A glutamate, set beside a histidine on a helix, marked the site that a 117-residue nanobody was modelled to occupy on a Peptidase M56 domain-containing protein from Polaromonas. All structures and binding effects described here were predicted by computation, and none was measured in a laboratory.

Target sequence: MIISTKLIPRGFSAFCLWPFIFVRPEFRSDTALIEHELVHYREQAWITPVWVILYLVSRKFRLAAEVRAYTRQIEVGGVTREQAAHALMSYRLGISYGKAMQELA

Starting nanobody sequence: QVQLVESGGGLVQAGGSLRLSCAASGIDISEYDMAWYRQDPGKQRALVARISRGGETYYDDSVKGRFTISRDNAKNTVHLQMNSLKPEDTAVYYCNALPRDYRSFYWGQGTQVTVSS

Folding the sequences together gives this model.
Amino acid sequence: MIISTKLIPRGFSAFCLWPFIFVRPEFRSDTALIEHELVHYREQAWITPVWVILYLVSRKFRLAAEVRAYTRQIEVGGVTREQAAHALMSYRLGISYGKAMQELA
Amino acid sequence: QVQLVESGGGLVQAGGSLRLSCAASGIDISEYDMAWYRQDPGKQRALVARISRGGETYYDDSVKGRFTISRDNAKNTVHLQMNSLKPEDTAVYYCNALPRDYRSFYWGQGTQVTVSS
Repeated sequence: MIISTKLIPRGFSAFCLWPFIFVRPEFRSDTALIEHELVHYREQAWITPVWVILYLVSRKFRLAAEVRAYTRQIEVGGVTREQAAHALMSYRLGISYGKAMQELA
Repeated sequence: QVQLVESGGGLVQAGGSLRLSCAASGIDISEYDMAWYRQDPGKQRALVARISRGGETYYDDSVKGRFTISRDNAKNTVHLQMNSLKPEDTAVYYCNALPRDYRSFYWGQGTQVTVSS
């Protein structure tokens, strides 16, 4: 399930392609990151190819998916709402910081 | 292997200035957005200033006009120039690097800034 690997593109920390979660070794113990990836894992499951296509092509789907995953990460104390809103600004979603904060409410 | 090491903190009188530095190793900061956060006792870390990979900056309203964030990708360092310091600026300041996927963070160990009245 969880694979620790340095074969993740520079500047990235983890990704999920069901049934695997790939994580950089230095983040292997970040339980909040793993909880974030588990949200994607459960959603992908039996519809992984469809989930991946929607994630890549739909801003609305990508926003919803990441809001759900960051919401879990916030619940377990891994990031603040403000940190997650900041992170959302970089997912090519076309939203403002204020909108990102609103989505995480 | 990845380290962010803050320096430049200390005790300063109100109205004074400090320059915080963050030296990164194990990553190339040109691939990351960089930020400074502060932490008050018993509270979660709060964003103070952010600088994107492209140099775009953002500041919390409480520090606008007084603090300046900058990056030197060639030296793999990030700085926070803190001018007109106030006692309420007293906190532990953390350097933060955000991976491009924003799903985890690199943090420094923090540097104490204390502003006396």

Residues were numbered sequentially along each chain, not by an antibody scheme. The glutamate, target Glu37, formed a salt bridge with binder Arg103 in the CDR3 loop. Each candidate was derived from the best design so far, called the parent. Below, mutated residues always belong to the binder, and the residues they contact belong to the target.

The first candidate combined Y32D in CDR1 with D101E, R103N and S104I in CDR3. Tyr32 had grazed Gly11, Asp101 had hydrogen-bonded to Ser13, Arg103 had paired with Glu37 and Glu66, and Ser104 had hydrogen-bonded to Asp30. The mutations weakened predicted affinity, and no reliable complex emerged. Asparagine cannot form salt bridges, one plausible cause among several.

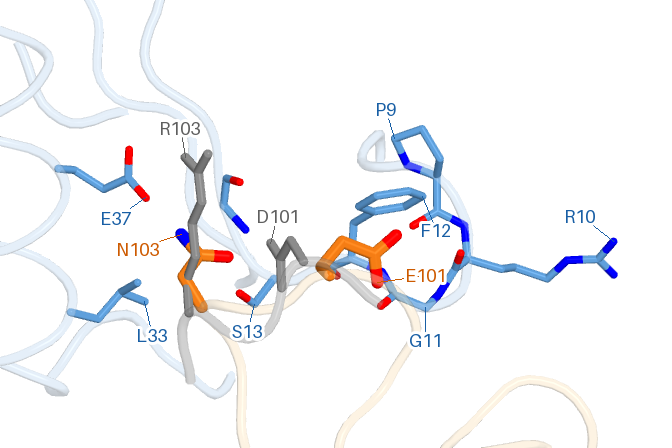
R103N and D101E laid onto the parent's pose near target Phe12, Ser13, Leu33 and Glu37, with old side chains gray, new ones orange and target residues blue. The close-ups each come from a single predicted structure, whose polar contacts are dashed; the text goes by what most predictions agree on, which may be fewer bonds.

R100V, D101S, S104V and F105M followed, all in CDR3. Arg100 and Asp101 had lain along the target's Gly11–Ser13 loop, Ser104 against Phe27 and Leu33, and Phe105 against Val79. Predicted binding was impaired, and the placement became uncertain. Changing neighbouring residues may have loosened the hold on that loop.

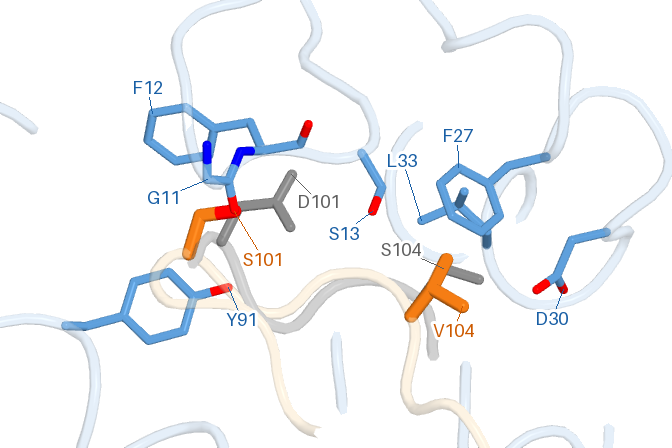
D101S and S104V with target Phe12, Ser13, Phe27, Asp30 and Leu33.

The next candidate carried R50G in CDR2 and L98I, Y102D and R103L in CDR3. Arg50 had hydrogen-bonded to His86, Leu98 had lacked a steady partner, Tyr102 had rested on His86 and Ala87, and Arg103 had bridged the glutamates. Its computed affinity trailed the parent's, with no dependable pose. Losing both a ring and the positive charge facing Glu37 was probably unfavorable.

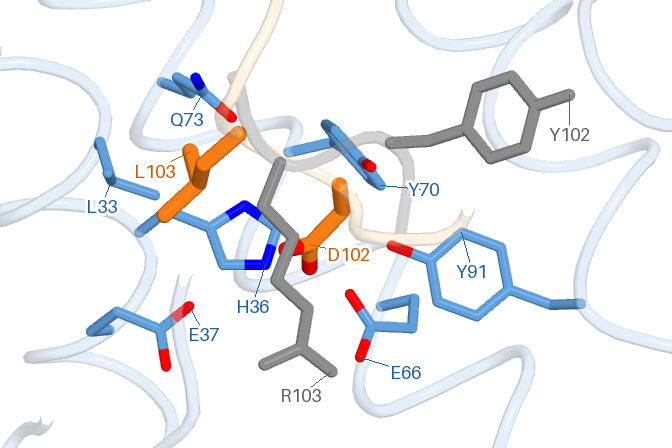
R103L and Y102D laid onto the parent's pose near target Glu37, Glu66, Tyr70 and Tyr91.

Y102F, R103K and S104V altered the stretch that had contacted Ala87, Glu37 and Phe27, respectively. Predicted binding was judged worse than the parent's, and the model could not settle on a placement. Because the ring and the positive charge were both retained, the contacts offered no clear explanation.

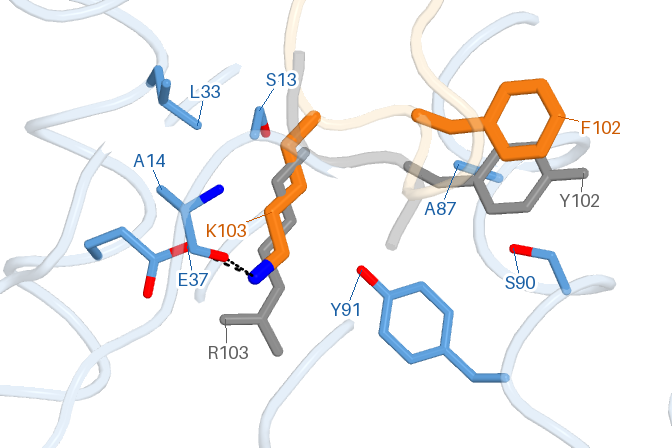
R103K and Y102F with target Ala14, Glu37, Ala87, Ser90 and Tyr91.

D33E in CDR1 was combined with S52A and G54R in CDR2 and P99G in CDR3. Of the old residues, only Pro99 had a steady partner, Phe27. The candidate ranked below the parent for predicted binding and lacked a trustworthy pose. Glycine in place of proline may have made CDR3 too flexible, although the other mutations could also have contributed.

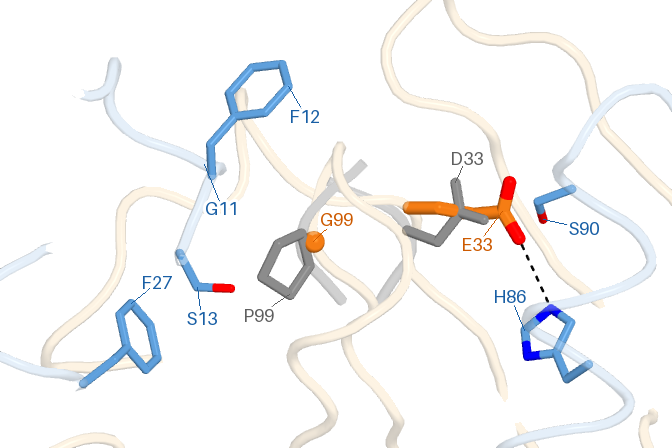
P99G and D33E with target Phe12, Phe27, His86 and Ser90.

D101V was tested alone. Asp101 had lain against Phe12 and Ser13, hydrogen-bonding to both the side chain and the backbone of the serine. The mutation lowered predicted affinity and left the complex unresolved. Valine's side chain cannot accept hydrogen bonds, so this isolated result suggested that the aspartate's polar contacts helped anchor CDR3.

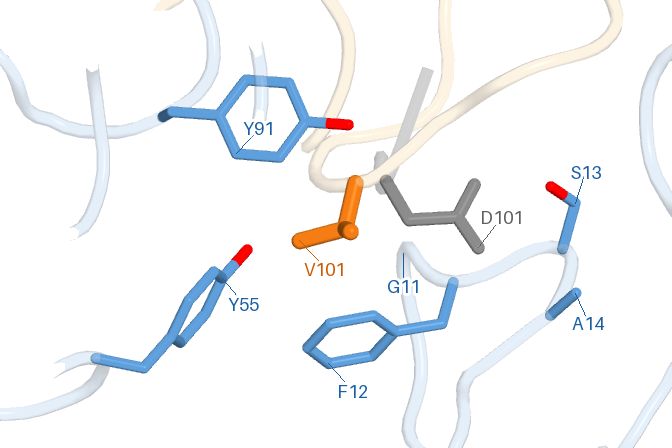
D101V with target Gly11, Phe12, Ser13, Ala14 and Tyr91.

Another CDR3 candidate carried P99T, R103K, S104V and Y106W. Pro99, Ser104 and Tyr106 had surrounded Phe27, the latter two also hydrogen-bonding to Asp30 and Glu26, while Arg103 had paired with Glu37 and Glu66. Predicted binding was improved, and this candidate became the parent. Lys103 kept the Glu37 salt bridge, gave up Glu66 and gained a hydrogen bond to the Ala14 backbone. Thr99, Val104 and Trp106 all met Phe27, with Val104 also against Leu33, so better nonpolar cover may have outweighed the lost hydrogen bonds. R103K and S104V had earlier appeared in a lower-ranked candidate, so the outcome depended on the combination.

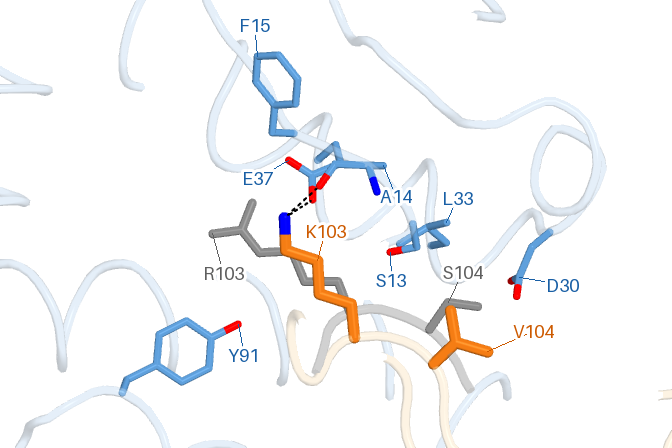
R103K and S104V with target Ala14, Asp30, Leu33 and Glu37.

E31K reversed the charge of a CDR1 residue that had leaned on Arg10. The predicted affinity exceeded the parent's, and the mutation was carried forward. Lys31 had no steady partner, and binder Arg100 lost a hydrogen bond to the Arg10 backbone. Elsewhere, binder Asp33 gained a hydrogen bond to Ser90, while in the nanobody framework Tyr37 bonded to His86 and Gln44 reached Thr80. Local contacts did not explain the gain, which may have reflected a shift in the nanobody's seating.

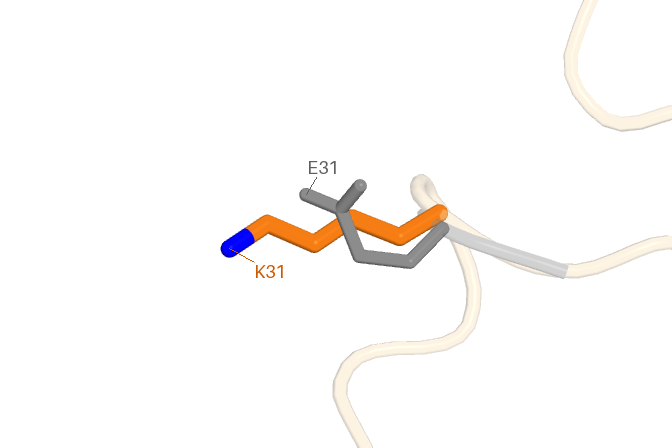
E31K, with the old binder laid onto the new pose and no target residue close enough to be drawn.

Y58W in CDR2 accompanied N96A, L98V and R100E in CDR3. Tyr58 had contacted Met89 and Tyr97, Asn96 had brushed His86, Leu98 had touched Ala87, and Arg100 had run along Gly11 and Phe12. Predicted binding was judged far worse, and no credible pose was found. The charge reversal and the altered fit against the target's helices were both possible causes.

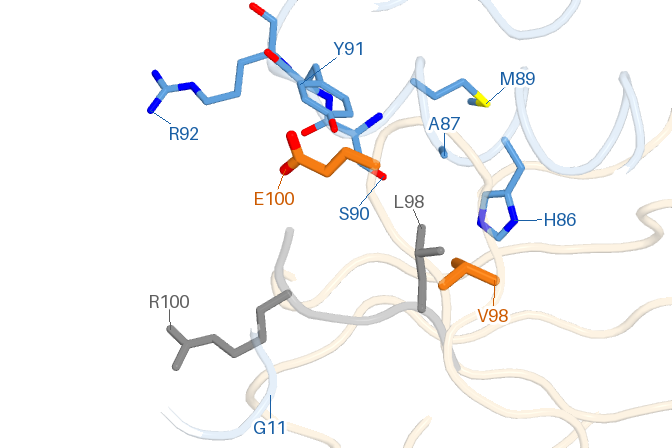
R100E and L98V laid onto the parent's pose near target Gly11, His86, Ala87 and Ser90.

Y32W, R100V and Y102K came next. Tyr32 and Arg100 had both met Gly11, and Tyr102 now sat among Ala87, Ser90 and Tyr91. The candidate ranked far below the parent for predicted binding and could not be placed reliably. A charged, flexible lysine was probably a poor substitute for a ring in that largely nonpolar niche.

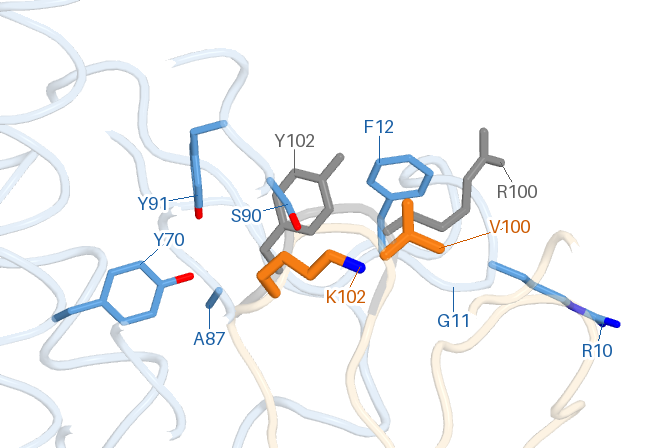
Y102K and R100V with target Gly11, Phe12, Ala87, Ser90 and Tyr91.

L98D, Y102P and K103T replaced residues that had touched Ala87, occupied the niche beside Tyr91 and paired with Glu37, respectively. They sharply weakened predicted affinity, leaving the pose in doubt. Proline lacks both an aromatic ring and a backbone amide hydrogen, and threonine cannot form a salt bridge, so several anchors were probably lost together.

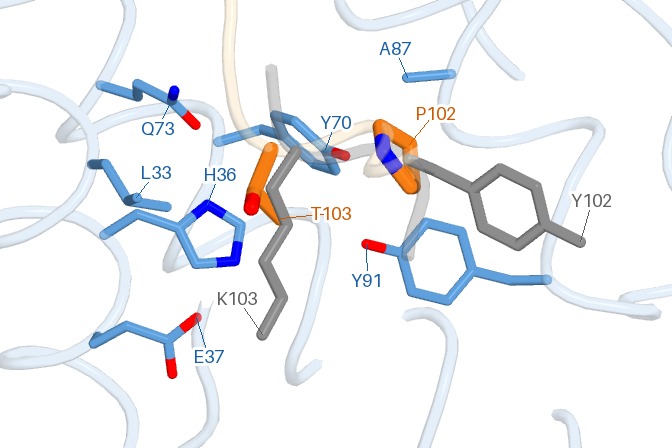
K103T and Y102P with target His36, Glu37, Tyr70, Ala87 and Tyr91.

R53D and G54T changed CDR2 residues that had made no steady contact. Predicted binding was improved, and both were retained in the new parent. Asp53 and Thr54 lightly touched Arg92, while binder Asp33 and Phe105 gained contacts with His86. Exchanging a positive charge for a negative one near the target's arginine plausibly turned repulsion into attraction, although neither mutation was tested alone.

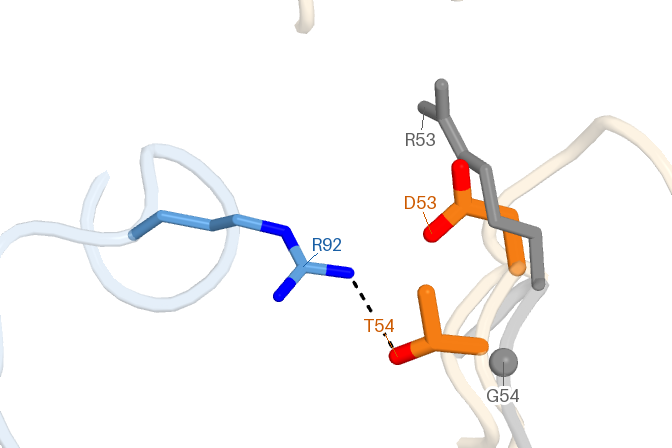
G54T and R53D with target Arg92.

The following candidate combined T54Y, Y102S, K103R and V104I. Thr54 had skimmed Arg92, Tyr102 had lain against Tyr91, Lys103 had engaged Glu37 and Ala14, and Val104 had covered Phe27 and Leu33. Its computed affinity fell far short of the parent's, with no convincing placement. Arginine had been accommodated at position 103 in the starting design, making loss of the ring at 102 a likelier suspect.

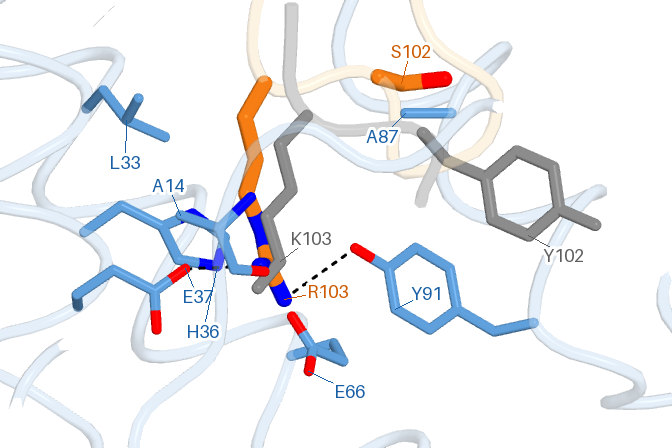
K103R and Y102S with target Ala14, Glu37, Glu66, Ala87 and Tyr91.

L98I, R100K and F105A were then introduced. Leu98 had contacted Ala87, Arg100 had shared a backbone hydrogen bond with Gly11, and Phe105 had spanned Val79, Gln83 and His86. Predicted binding was judged much worse. Lys100 preserved the arginine's contacts, but Ile98 moved to Gln83, and Ala105 only grazed Gly78 and Gln83. Binder Asp33 and Tyr37 lost their hydrogen bonds to the helix bearing His86. Despite some new contacts nearby, reduced nonpolar bulk may have unseated the binder from that helix.

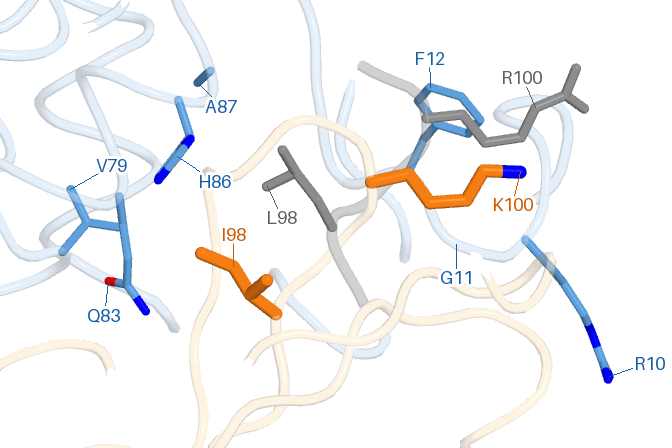
R100K and L98I with target Gly11, Phe12, Gln83, His86 and Ala87.

Y32R, S52D and Y102F involved all three CDRs. Tyr32 had rested on Gly11, Ser52 had lacked a steady partner, and Tyr102 had hydrogen-bonded to the Ser90 backbone from its niche. The candidate ranked above the parent for predicted binding and replaced it. Asp52 formed a salt bridge with Arg92, a likely contributor, whereas Arg32 scarcely reached Gly11. Phe102 kept the contacts with Ala87, Ser90 and Tyr91 and the backbone bond to Tyr70, suggesting that the hydroxyl was dispensable in this background.

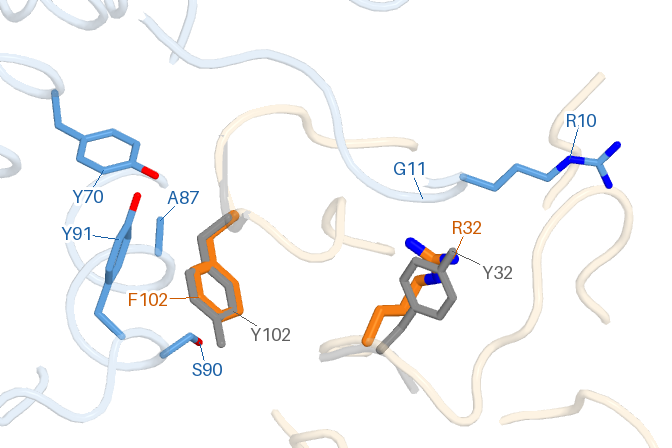
Y102F and Y32R with target Gly11, Tyr70, Ala87, Ser90 and Tyr91.

D33S, A35N, R50T and F102S were tried together. Asp33 had hydrogen-bonded to His86 and Ser90, Ala35 had brushed His86, Arg50 had lain across His86 and Met89, and Phe102 had filled the niche. The mutations greatly weakened predicted affinity, and no reliable complex was obtained. All faced the same region of the target, where shorter side chains at 33, 50 and 102 probably left gaps.

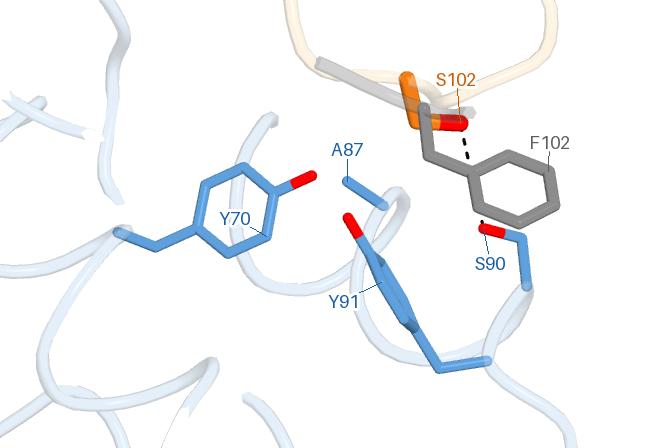
F102S with target Tyr70, Ala87, Ser90 and Tyr91.

R32Y, D52S and W106Y restored starting residues alongside V104T. Arg32 had skimmed Gly11, Asp52 had paired with Arg92, and Val104 and Trp106 had flanked Phe27. Predicted binding was severely impaired. Tyr32 and Tyr106 contacted Gly11, and Thr104 hydrogen-bonded to Asp30 but no longer met Leu33. Ser52 had no steady partner. The added hydrogen bonds apparently could not offset the lost salt bridge and nonpolar contact.

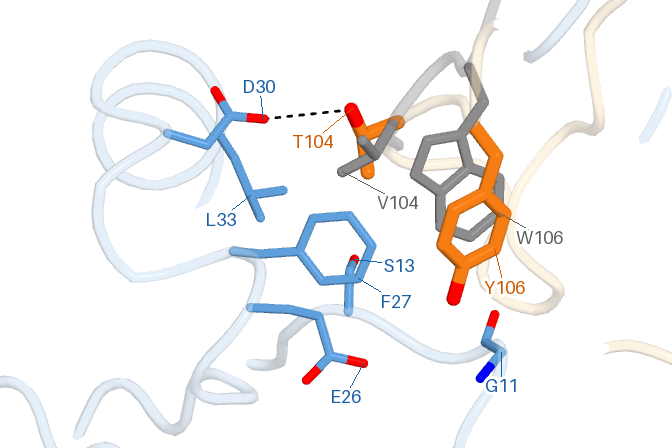
V104T and W106Y with target Gly11, Phe27, Asp30 and Leu33.

D52Q, D101T and F102I replaced the aspartate paired with Arg92, the aspartate bonded to Ser13 and Ala14, and the ring beside Tyr91. The computed affinity trailed the parent's by a wide margin, and the pose was uncertain. Removing both carboxylates and the ring probably disturbed several anchors, although their effects could not be separated.

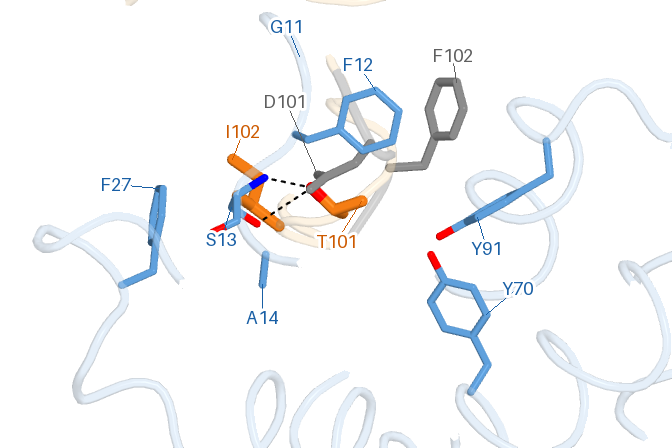
D101T and F102I with target Phe12, Ser13, Ala14, Tyr70 and Tyr91.

The best design overall carried E31K, Y32R, S52D, R53D, G54T, P99T, Y102F, R103K, S104V and Y106W. It ranked far above the starting nanobody for predicted binding, and its interface was modelled with confidence.

Final nanobody sequence: QVQLVESGGGLVQAGGSLRLSCAASGIDISKRDMAWYRQDPGKQRALVARIDDTGETYYDDSVKGRFTISRDNAKNTVHLQMNSLKPEDTAVYYCNALTRDFKVFWWGQGTQVTVSS

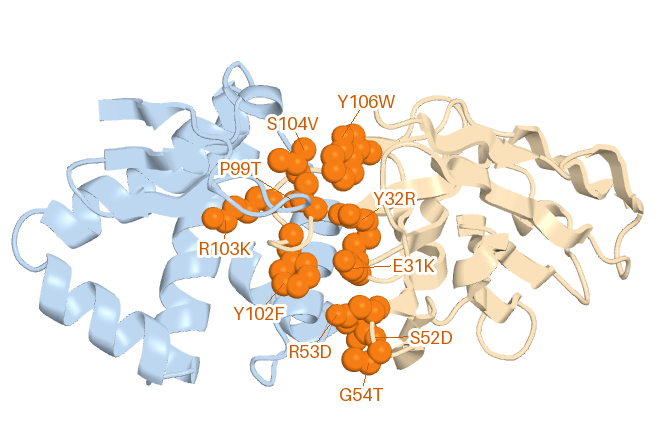
The final complex, with the target pale blue, the binder pale orange and side chains that differ from the start as orange spheres.

The predictions favored a CDR3 with aspartate at 101 to hydrogen-bond to the target's Ser13 and Ala14, an aromatic ring at 102 against Ala87, Ser90 and Tyr91, and a positive side chain at 103, lysine in the best design, facing Glu37. Binder Arg100 held target Gly11 through its backbone. Nonpolar surface from binder Thr99, Val104 and Trp106 suited target Phe27, while binder Leu98 and Phe105 covered the stretch from Val79 to Ala87. Outside CDR3, the models favored aspartates at 52 and 53 to pair with target Arg92, supported by a hydrogen bond from binder Thr54. They also favored keeping binder Asp33 bonded to His86 and Ser90, and preferred lysine to glutamate at 31.

The predictions argued against replacing binder Asp101, losing the ring at 102 or the charge at 103, shrinking Phe105, or removing negative charge opposite target Arg92. Only the preferences at 31 and 101 rested on single mutations, and the others were inferred from combinations.